Engineer: Our nanobody covers a mostly helical surface, part acidic and part hydrophobic, on the Cyclic-phosphate processing Receiver domain-containing protein.

The target sequence is: MKKLIVWLDDLRDPSNYGLPDAVWLKNSSEFMDFINDKGKLYRRVSEWHMDNDLGEVFEGYDCLSMLEEKFVFGKPPVVDNVKIFVHTSNPSAARKFMLAADSFKKFGIEIKQNIY

The starting binder is: EVKLVESGGGLVQPGGSLRLSCAASGFTFSVYAMGWYRQTPGKQRDLVADISTSGDTRYGDSVKGRFTISRDNTKNTVYLQMNSLKPEDTAVYYCAARHLPSLPPDYWGQGTQVTVSS

Predicted structure:
Amino acid sequence: MKKLIVWLDDLRDPSNYGLPDAVWLKNSSEFMDFINDKGKLYRRVSEWHMDNDLGEVFEGYDCLSMLEEKFVFGKPPVVDNVKIFVHTSNPSAARKFMLAADSFKKFGIEIKQNIY
Amino acid sequence: EVKLVESGGGLVQPGGSLRLSCAASGFTFSVYAMGWYRQTPGKQRDLVADISTSGDTRYGDSVKGRFTISRDNTKNTVYLQMNSLKPEDTAVYYCAARHLPSLPPDYWGQGTQVTVSS
Repeated sequence: MKKLIVWLDDLRDPSNYGLPDAVWLKNSSEFMDFINDKGKLYRRVSEWHMDNDLGEVFEGYDCLSMLEEKFVFGKPPVVDNVKIFVHTSNPSAARKFMLAADSFKKFGIEIKQNIY
Repeated sequence: EVKLVESGGGLVQPGGSLRLSCAASGFTFSVYAMGWYRQTPGKQRDLVADISTSGDTRYGDSVKGRFTISRDNTKNTVYLQMNSLKPEDTAVYYCAARHLPSLPPDYWGQGTQVTVSS
């Protein structure tokens, strides 16, 4: 089964960070379209790379919470060892993501900070 | 300040209907999962129904087919349509908001009494 990598960042191109085949989502609307895809592509994602500041009123943390909804109300990942990499250097934003770690652990998903 | 204000509770005969409303303010309603819980004296609050930001729903077994949760993001309001009410549905009903639906609610309303009695 082909695994997907998602890169949620409004400015930074994943090809410049060694991930040229990542699905580049630039805003919350694109993220919502992706996780609501009829083919349930979100279940095939092995790595979620998420920035918090998306240049809009909605944050990466809001996107994270909507992803967690897909697992709570929908179906779990179909790939093993799923990871979420938090790209923000903002301490307050990073803390919010890490507080969600216990929730995602219930689905076998690890949240890690990864600052570029 | 976050507020969740329930309304629509009251006294109703068995077999009757009520519609509960919960008006929300002080947070971005559209990114929170919303839920209804109920509590009888001496017991824990039980999930009655919840609804995701995208409209997916879950119901407690005792209310499936009789209750319907819905939300209107333009009015920042969540609803519970309660049909075919039974005496066992008598409880205080609480609106709750969850940013992460697998964790306990972040915010609770004050509750509204529903009493089903002949």

Analyst: Numbering runs sequentially along each chain, not by an antibody scheme. All structures and outcomes here are computed predictions, not measurements.

Engineer: The first candidate combines Val31→Ile in CDR1 with His99→Gln and Ser102→Asn in CDR3. On the target, Val31 touches Phe58, Asp62 and Met66; His99 touches Tyr61 and hydrogen-bonds to Asp62; Ser102 bonds to Glu68, Ser103 and Lys106. Does this cost us any binding?

Analyst: No, it gains predicted binding and becomes the parent sequence. Gln99 adds a hydrogen bond to target Ser65. Asn102 keeps only the backbone bonds to target Glu68 and Lys106 but reaches Val72, and target Met66 now meets binder Thr53 instead of position 31. The new bond may help, but the three mutations' effects can't be separated.

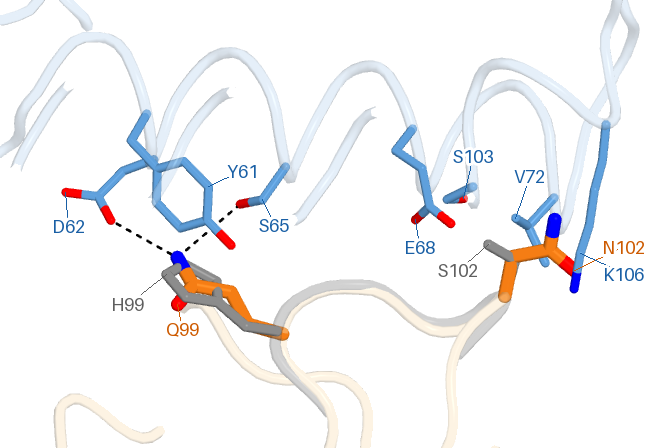
Ser102→Asn and His99→Gln, old side chains gray and new ones orange, with target residues including Asp62, Ser65, Glu68 and Lys106 in blue. Only one of the repeated predictions is pictured each time, with dashes for its possible hydrogen bonds; some don't hold up in repeat predictions, and the text doesn't count them.

Engineer: Binder Thr53, in CDR2, touches target Met66 and hydrogen-bonds to Glu69 through both backbone and side chain. What does Thr53→Asn do to binding?

Analyst: It weakens predicted binding sharply, leaving no reliable placement for the binder. The longer amide probably can't reproduce the hydroxyl's fit against the carboxylate.

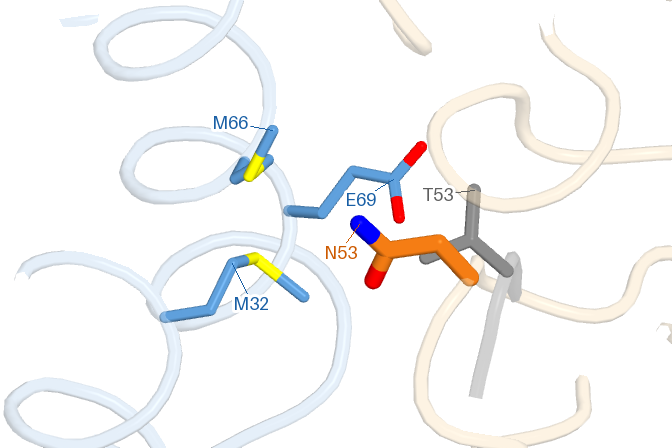
Thr53→Asn beside target Met32, Met66 and Glu69.

Engineer: Binder Ile31 touches target Phe58 and Asp62, Thr53 holds target Glu69, and Pro101 lies against target Glu68, Glu69, Val72 and Phe73. How should Ile31→Thr, Thr53→Asn and Pro101→Arg together rank against the parent sequence?

Analyst: Far below it in the predictions, with no trustworthy complex. Asn53 is already damaging alone, so this says little about the other two.

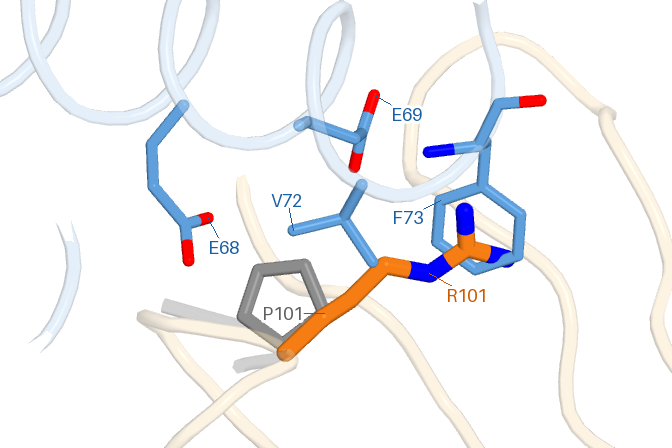
Pro101→Arg laid onto the parent's pose, with target Glu68, Glu69, Val72 and Phe73.

Engineer: Any binding penalty from Thr53→Ser, where the threonine meets target Met66 and Glu69?

Analyst: None; it's a predicted bonus, and this becomes the parent sequence. Ser53 keeps both bonds to Glu69 and gives up Met66, which binder Ile31 picks up. Binder Thr28 and Ala33 reach target Phe58 and Phe73, respectively. Keeping the hydroxyl without the methyl may let the loops settle closer.

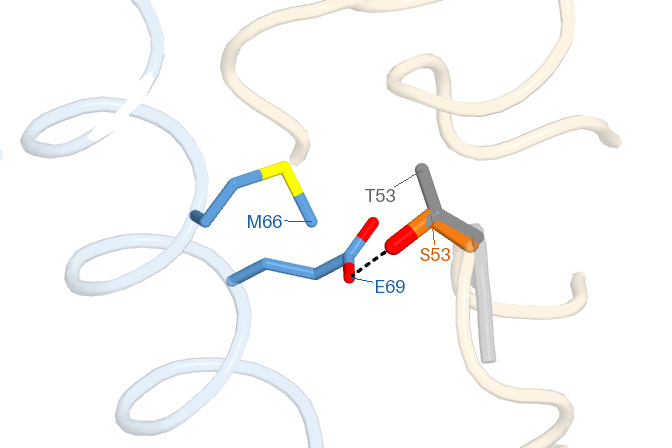
Thr53→Ser with target Met66 and Glu69.

Engineer: Binder Asp50 and Asp56 rest against target Phe73, while Ser53 bonds to Glu69. Does combining Asp50→Glu, Ser53→Asn and Asp56→Ser cost us anything?

Analyst: Yes, much predicted binding is lost, and the binder's position is uncertain. Asparagine at 53 is again a suspect, though the other mutations could contribute.

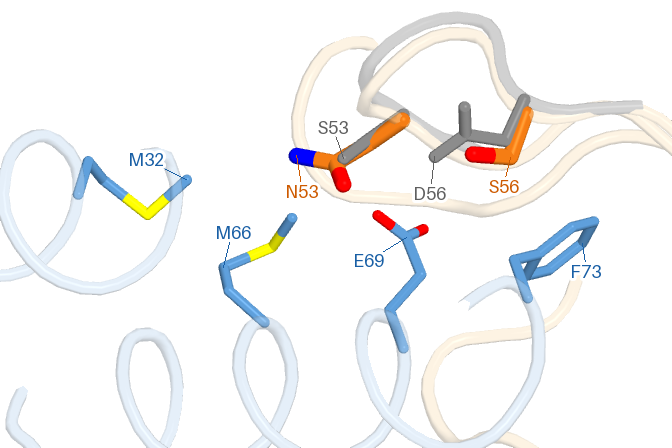
Ser53→Asn and Asp56→Ser overlaid on the parent's pose, near target Met66, Glu69 and Phe73.

Engineer: Binder Leu100 sits against target Ser65, Glu68 and Ala100. What does Leu100→Tyr do?

Analyst: It weakens modelled binding. The ring keeps those contacts and adds target Leu64 and Phe104, but binder Ala33 loses Phe73. The extra bulk may shift the binder, so touching more need not mean fitting better.

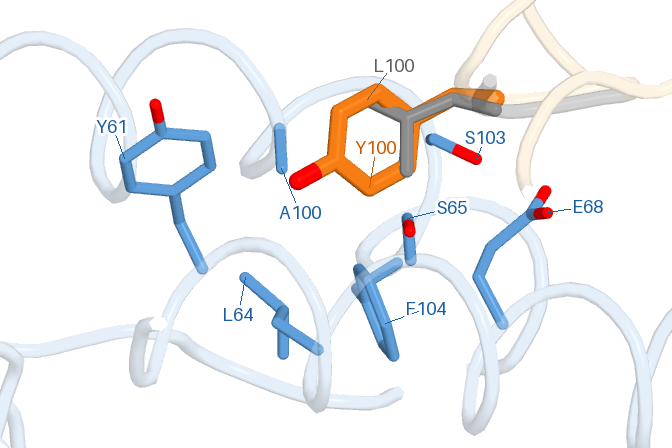
Leu100→Tyr among target Leu64, Ser65, Glu68, Ala100 and Phe104.

Engineer: Binder Arg58, in CDR2, leans on target Phe73. Where should Arg58→Trp rank?

Analyst: Far below the parent sequence in predicted binding. Tryptophan finds no stable contact, and binder Asn102 loses its backbone bond to target Lys106. A rigid ring may not fit where the flexible, charged arginine does.

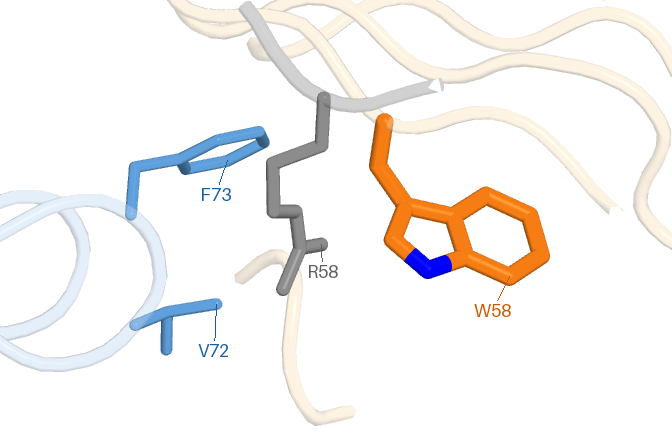
Arg58→Trp beside target Val72 and Phe73.

Engineer: On the target, Ile31 covers Phe58, Asp62 and Met66, Ser53 bonds to Glu69, and Asp56 touches Phe73. Any penalty from Ile31→Arg, Ser53→Arg and Asp56→Ile together?

Analyst: Yes, a heavy predicted penalty, with no dependable binding geometry. Arginines might seem suited to the nearby acids, but plausibly crowd these sites. No single mutation can be blamed.

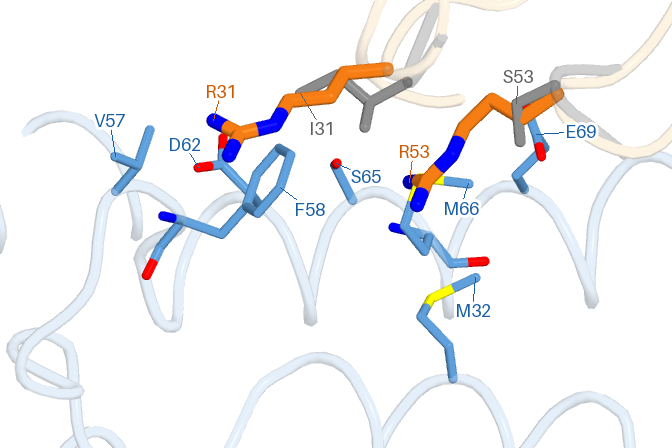
Ser53→Arg and Ile31→Arg laid onto the parent's pose, with target Phe58, Asp62, Met66 and Glu69.

Engineer: Binder Ser52 nestles against target Glu69 and Phe73. Does Ser52→Asn cost us anything?

Analyst: Yes, predicted binding drops steeply, and no convincing complex emerges. There may be too little room for the amide.

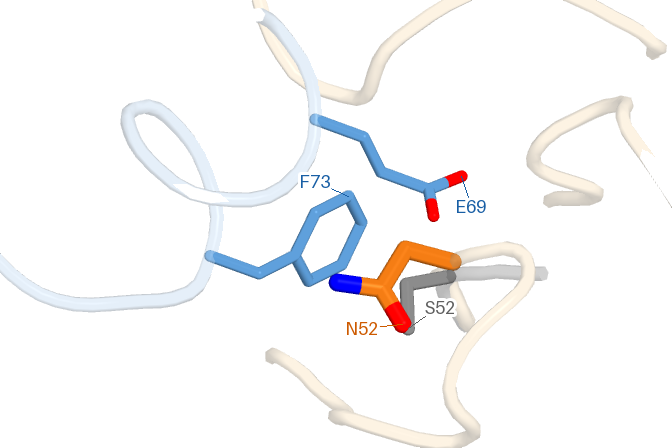
Ser52→Asn overlaid on the parent's pose, beside target Glu69 and Phe73.

Engineer: What do Ile31→Met, Ile51→Gly and Gln99→Leu do together? Ile31 meets target Phe58, Asp62 and Met66, Ile51 only grazes target Phe73, and Gln99 bonds to target Asp62 and Ser65.

Analyst: They greatly weaken computed binding and leave the pose unsettled. Leucine can't make glutamine's side-chain bonds, and glycine may loosen CDR2, but neither effect is isolated.

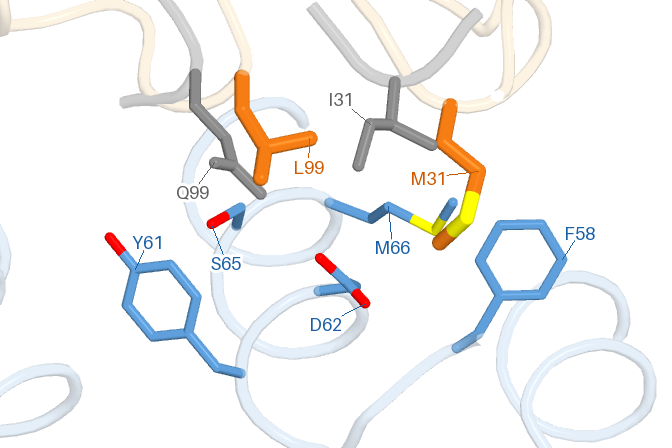
Ile31→Met and Gln99→Leu with target Phe58, Tyr61, Asp62, Ser65 and Met66.

Engineer: How should Gln99→Thr alone rank, given the glutamine's bonds to target Asp62 and Ser65?

Analyst: Far below the parent sequence, with no reliable predicted pose. Threonine is polar but probably too short to bridge both partners.

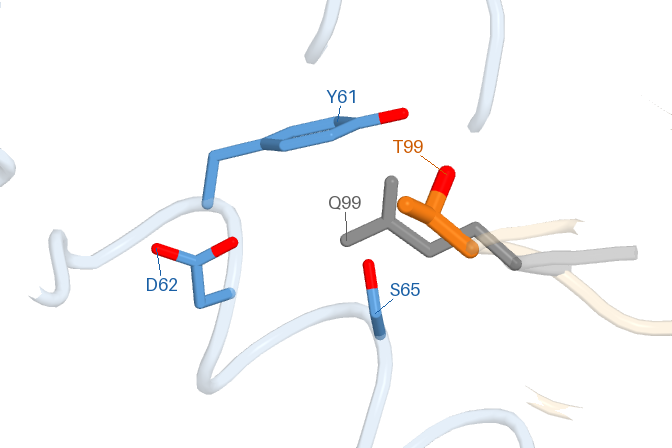
Gln99→Thr near target Tyr61, Asp62 and Ser65.

Engineer: Back to binder Arg58, which lies against target Phe73. Any penalty from Arg58→Leu?

Analyst: Yes, a large predicted one. Yet leucine still touches Phe73, and binder Ala33 gains a backbone bond to target Glu69, so the contacts don't explain it. Arginine's charge or reach may matter.

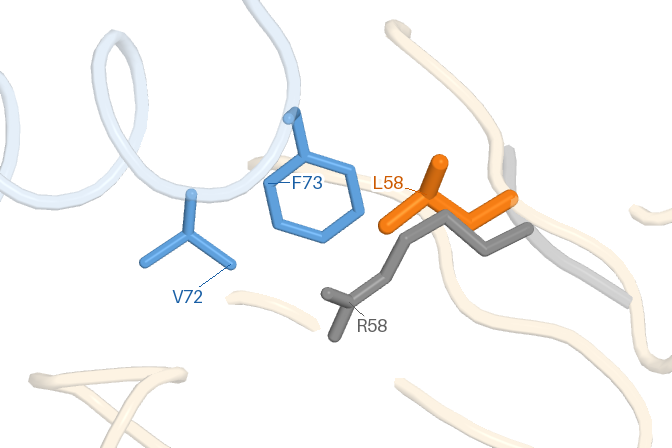
Arg58→Leu beside target Val72 and Phe73.

Engineer: Does Ile31→Phe cost us anything where the isoleucine covers target Phe58, Asp62 and Met66?

Analyst: Yes, a great deal of modelled binding. The ring touches the same residues, but binder Gln99 loses its bond to target Ser65. Bulk in CDR1 may disturb the neighbouring CDR3.

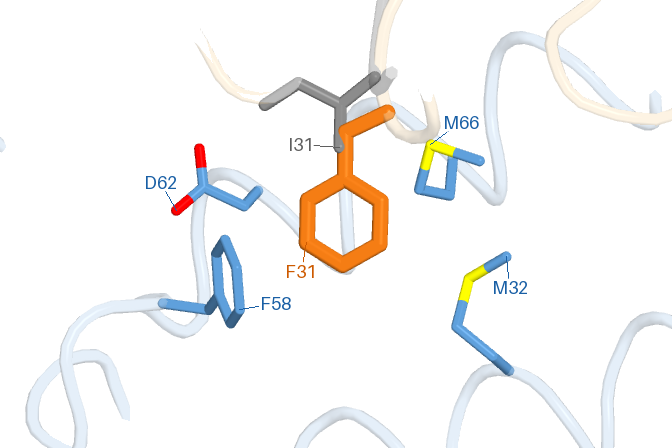
Ile31→Phe with target Met32, Phe58, Asp62 and Met66.

Engineer: What does Arg58→Phe do, replacing the arginine against target Phe73?

Analyst: It weakens predicted binding severely, and the binder can't be placed with confidence. With tryptophan and leucine also faring badly, hydrophobicity seems no substitute for arginine here.

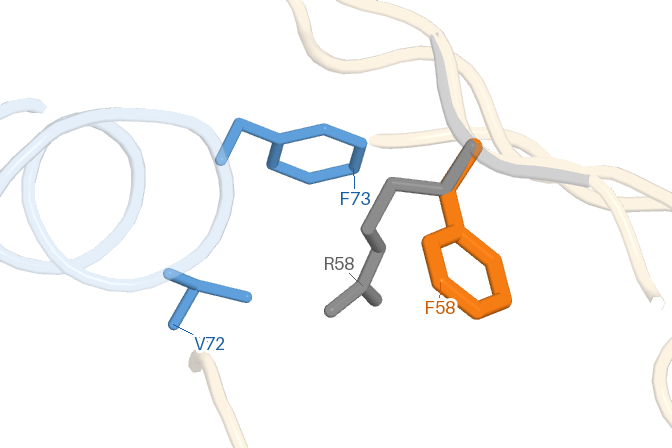
Arg58→Phe laid onto the parent's pose, near target Val72 and Phe73.

Engineer: Binder Pro101 contacts target Glu68, Glu69, Val72 and Phe73. How should Pro101→Val rank?

Analyst: Above the parent sequence in predicted binding, so it takes over that role. Valine still touches Glu69, Val72 and Phe73 and makes a backbone hydrogen bond to Glu68. Proline lacks the backbone NH for that bond, which likely explains the gain. Binder Asn102 also shifts its packing from target Val72 to Ser103 and Lys106, and binder Ala33 leaves Phe73.

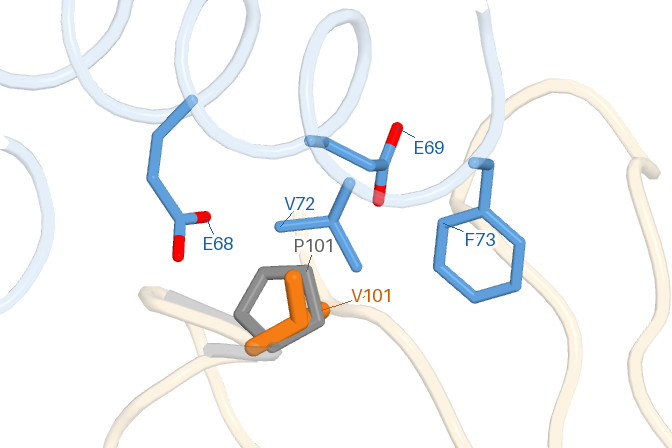
Pro101→Val with target Glu68, Glu69, Val72 and Phe73.

Engineer: Any penalty from Ser52→Pro, where the serine touches target Glu69 and Phe73?

Analyst: Yes, a large computed penalty. Proline keeps both contacts and binder Ser54 gains a backbone bond to Glu69, but binder Asp50 and Asp56 both lose Phe73. Like asparagine, proline may distort a loop that fits closely around serine.

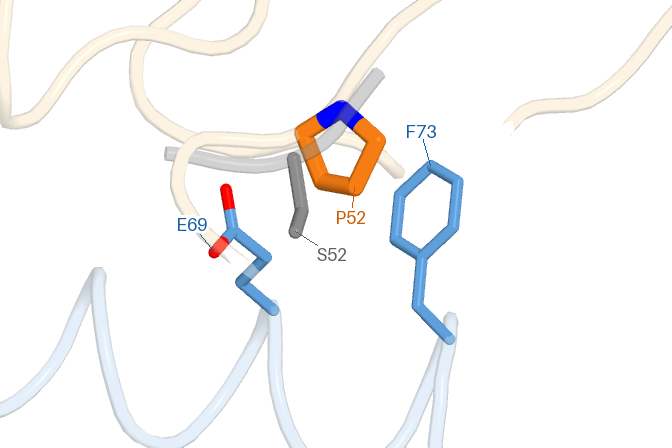
Ser52→Pro beside target Glu69 and Phe73.

Engineer: Which candidate is best overall?

Analyst: The one carrying Val31→Ile, Thr53→Ser, His99→Gln, Pro101→Val and Ser102→Asn. It is predicted to bind far better than the starting design, with a confidently modelled interface.

Its sequence is: EVKLVESGGGLVQPGGSLRLSCAASGFTFSIYAMGWYRQTPGKQRDLVADISSSGDTRYGDSVKGRFTISRDNTKNTVYLQMNSLKPEDTAVYYCAARQLVNLPPDYWGQGTQVTVSS

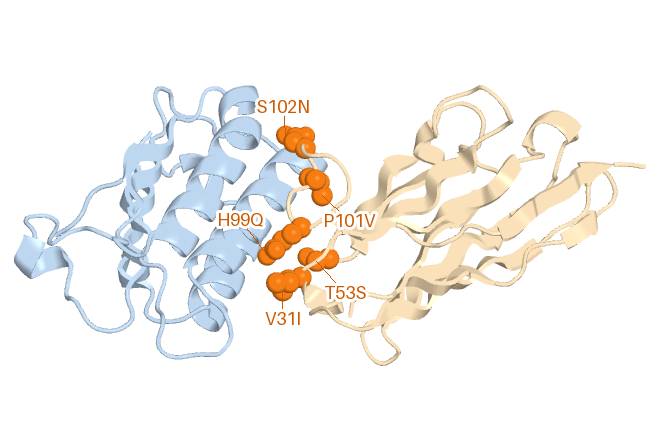
The whole final complex, target pale blue and binder pale orange, with side chains that differ from the start as orange spheres.

Engineer: So what does this target want from a binder?

Analyst: The predictions favor well-placed hydrogen bonds to its acidic residues. That means a small hydroxyl side chain at binder 53 for target Glu69, and glutamine's reach at binder 99 for target Asp62 and Ser65. Binder Val101 and Asn102 both offer backbone bonds to target Glu68, and Asn102 also bonds to target Ser103 and Lys106.

Around those bonds, they favor moderate aliphatic side chains: Ile31 on target Phe58 and Met66, Leu100 on target Ala100, and Val101 on target Val72 and Phe73. That last ring is also surrounded by binder Asp50, Ser52, Asp56 and Arg58, of which the serine and arginine have the clearest support; the aspartates change only in combinations.

They disfavor aromatic bulk at binder 31 and 100, larger residues at 52 and 53, a short side chain at 99, and hydrophobic replacements for Arg58.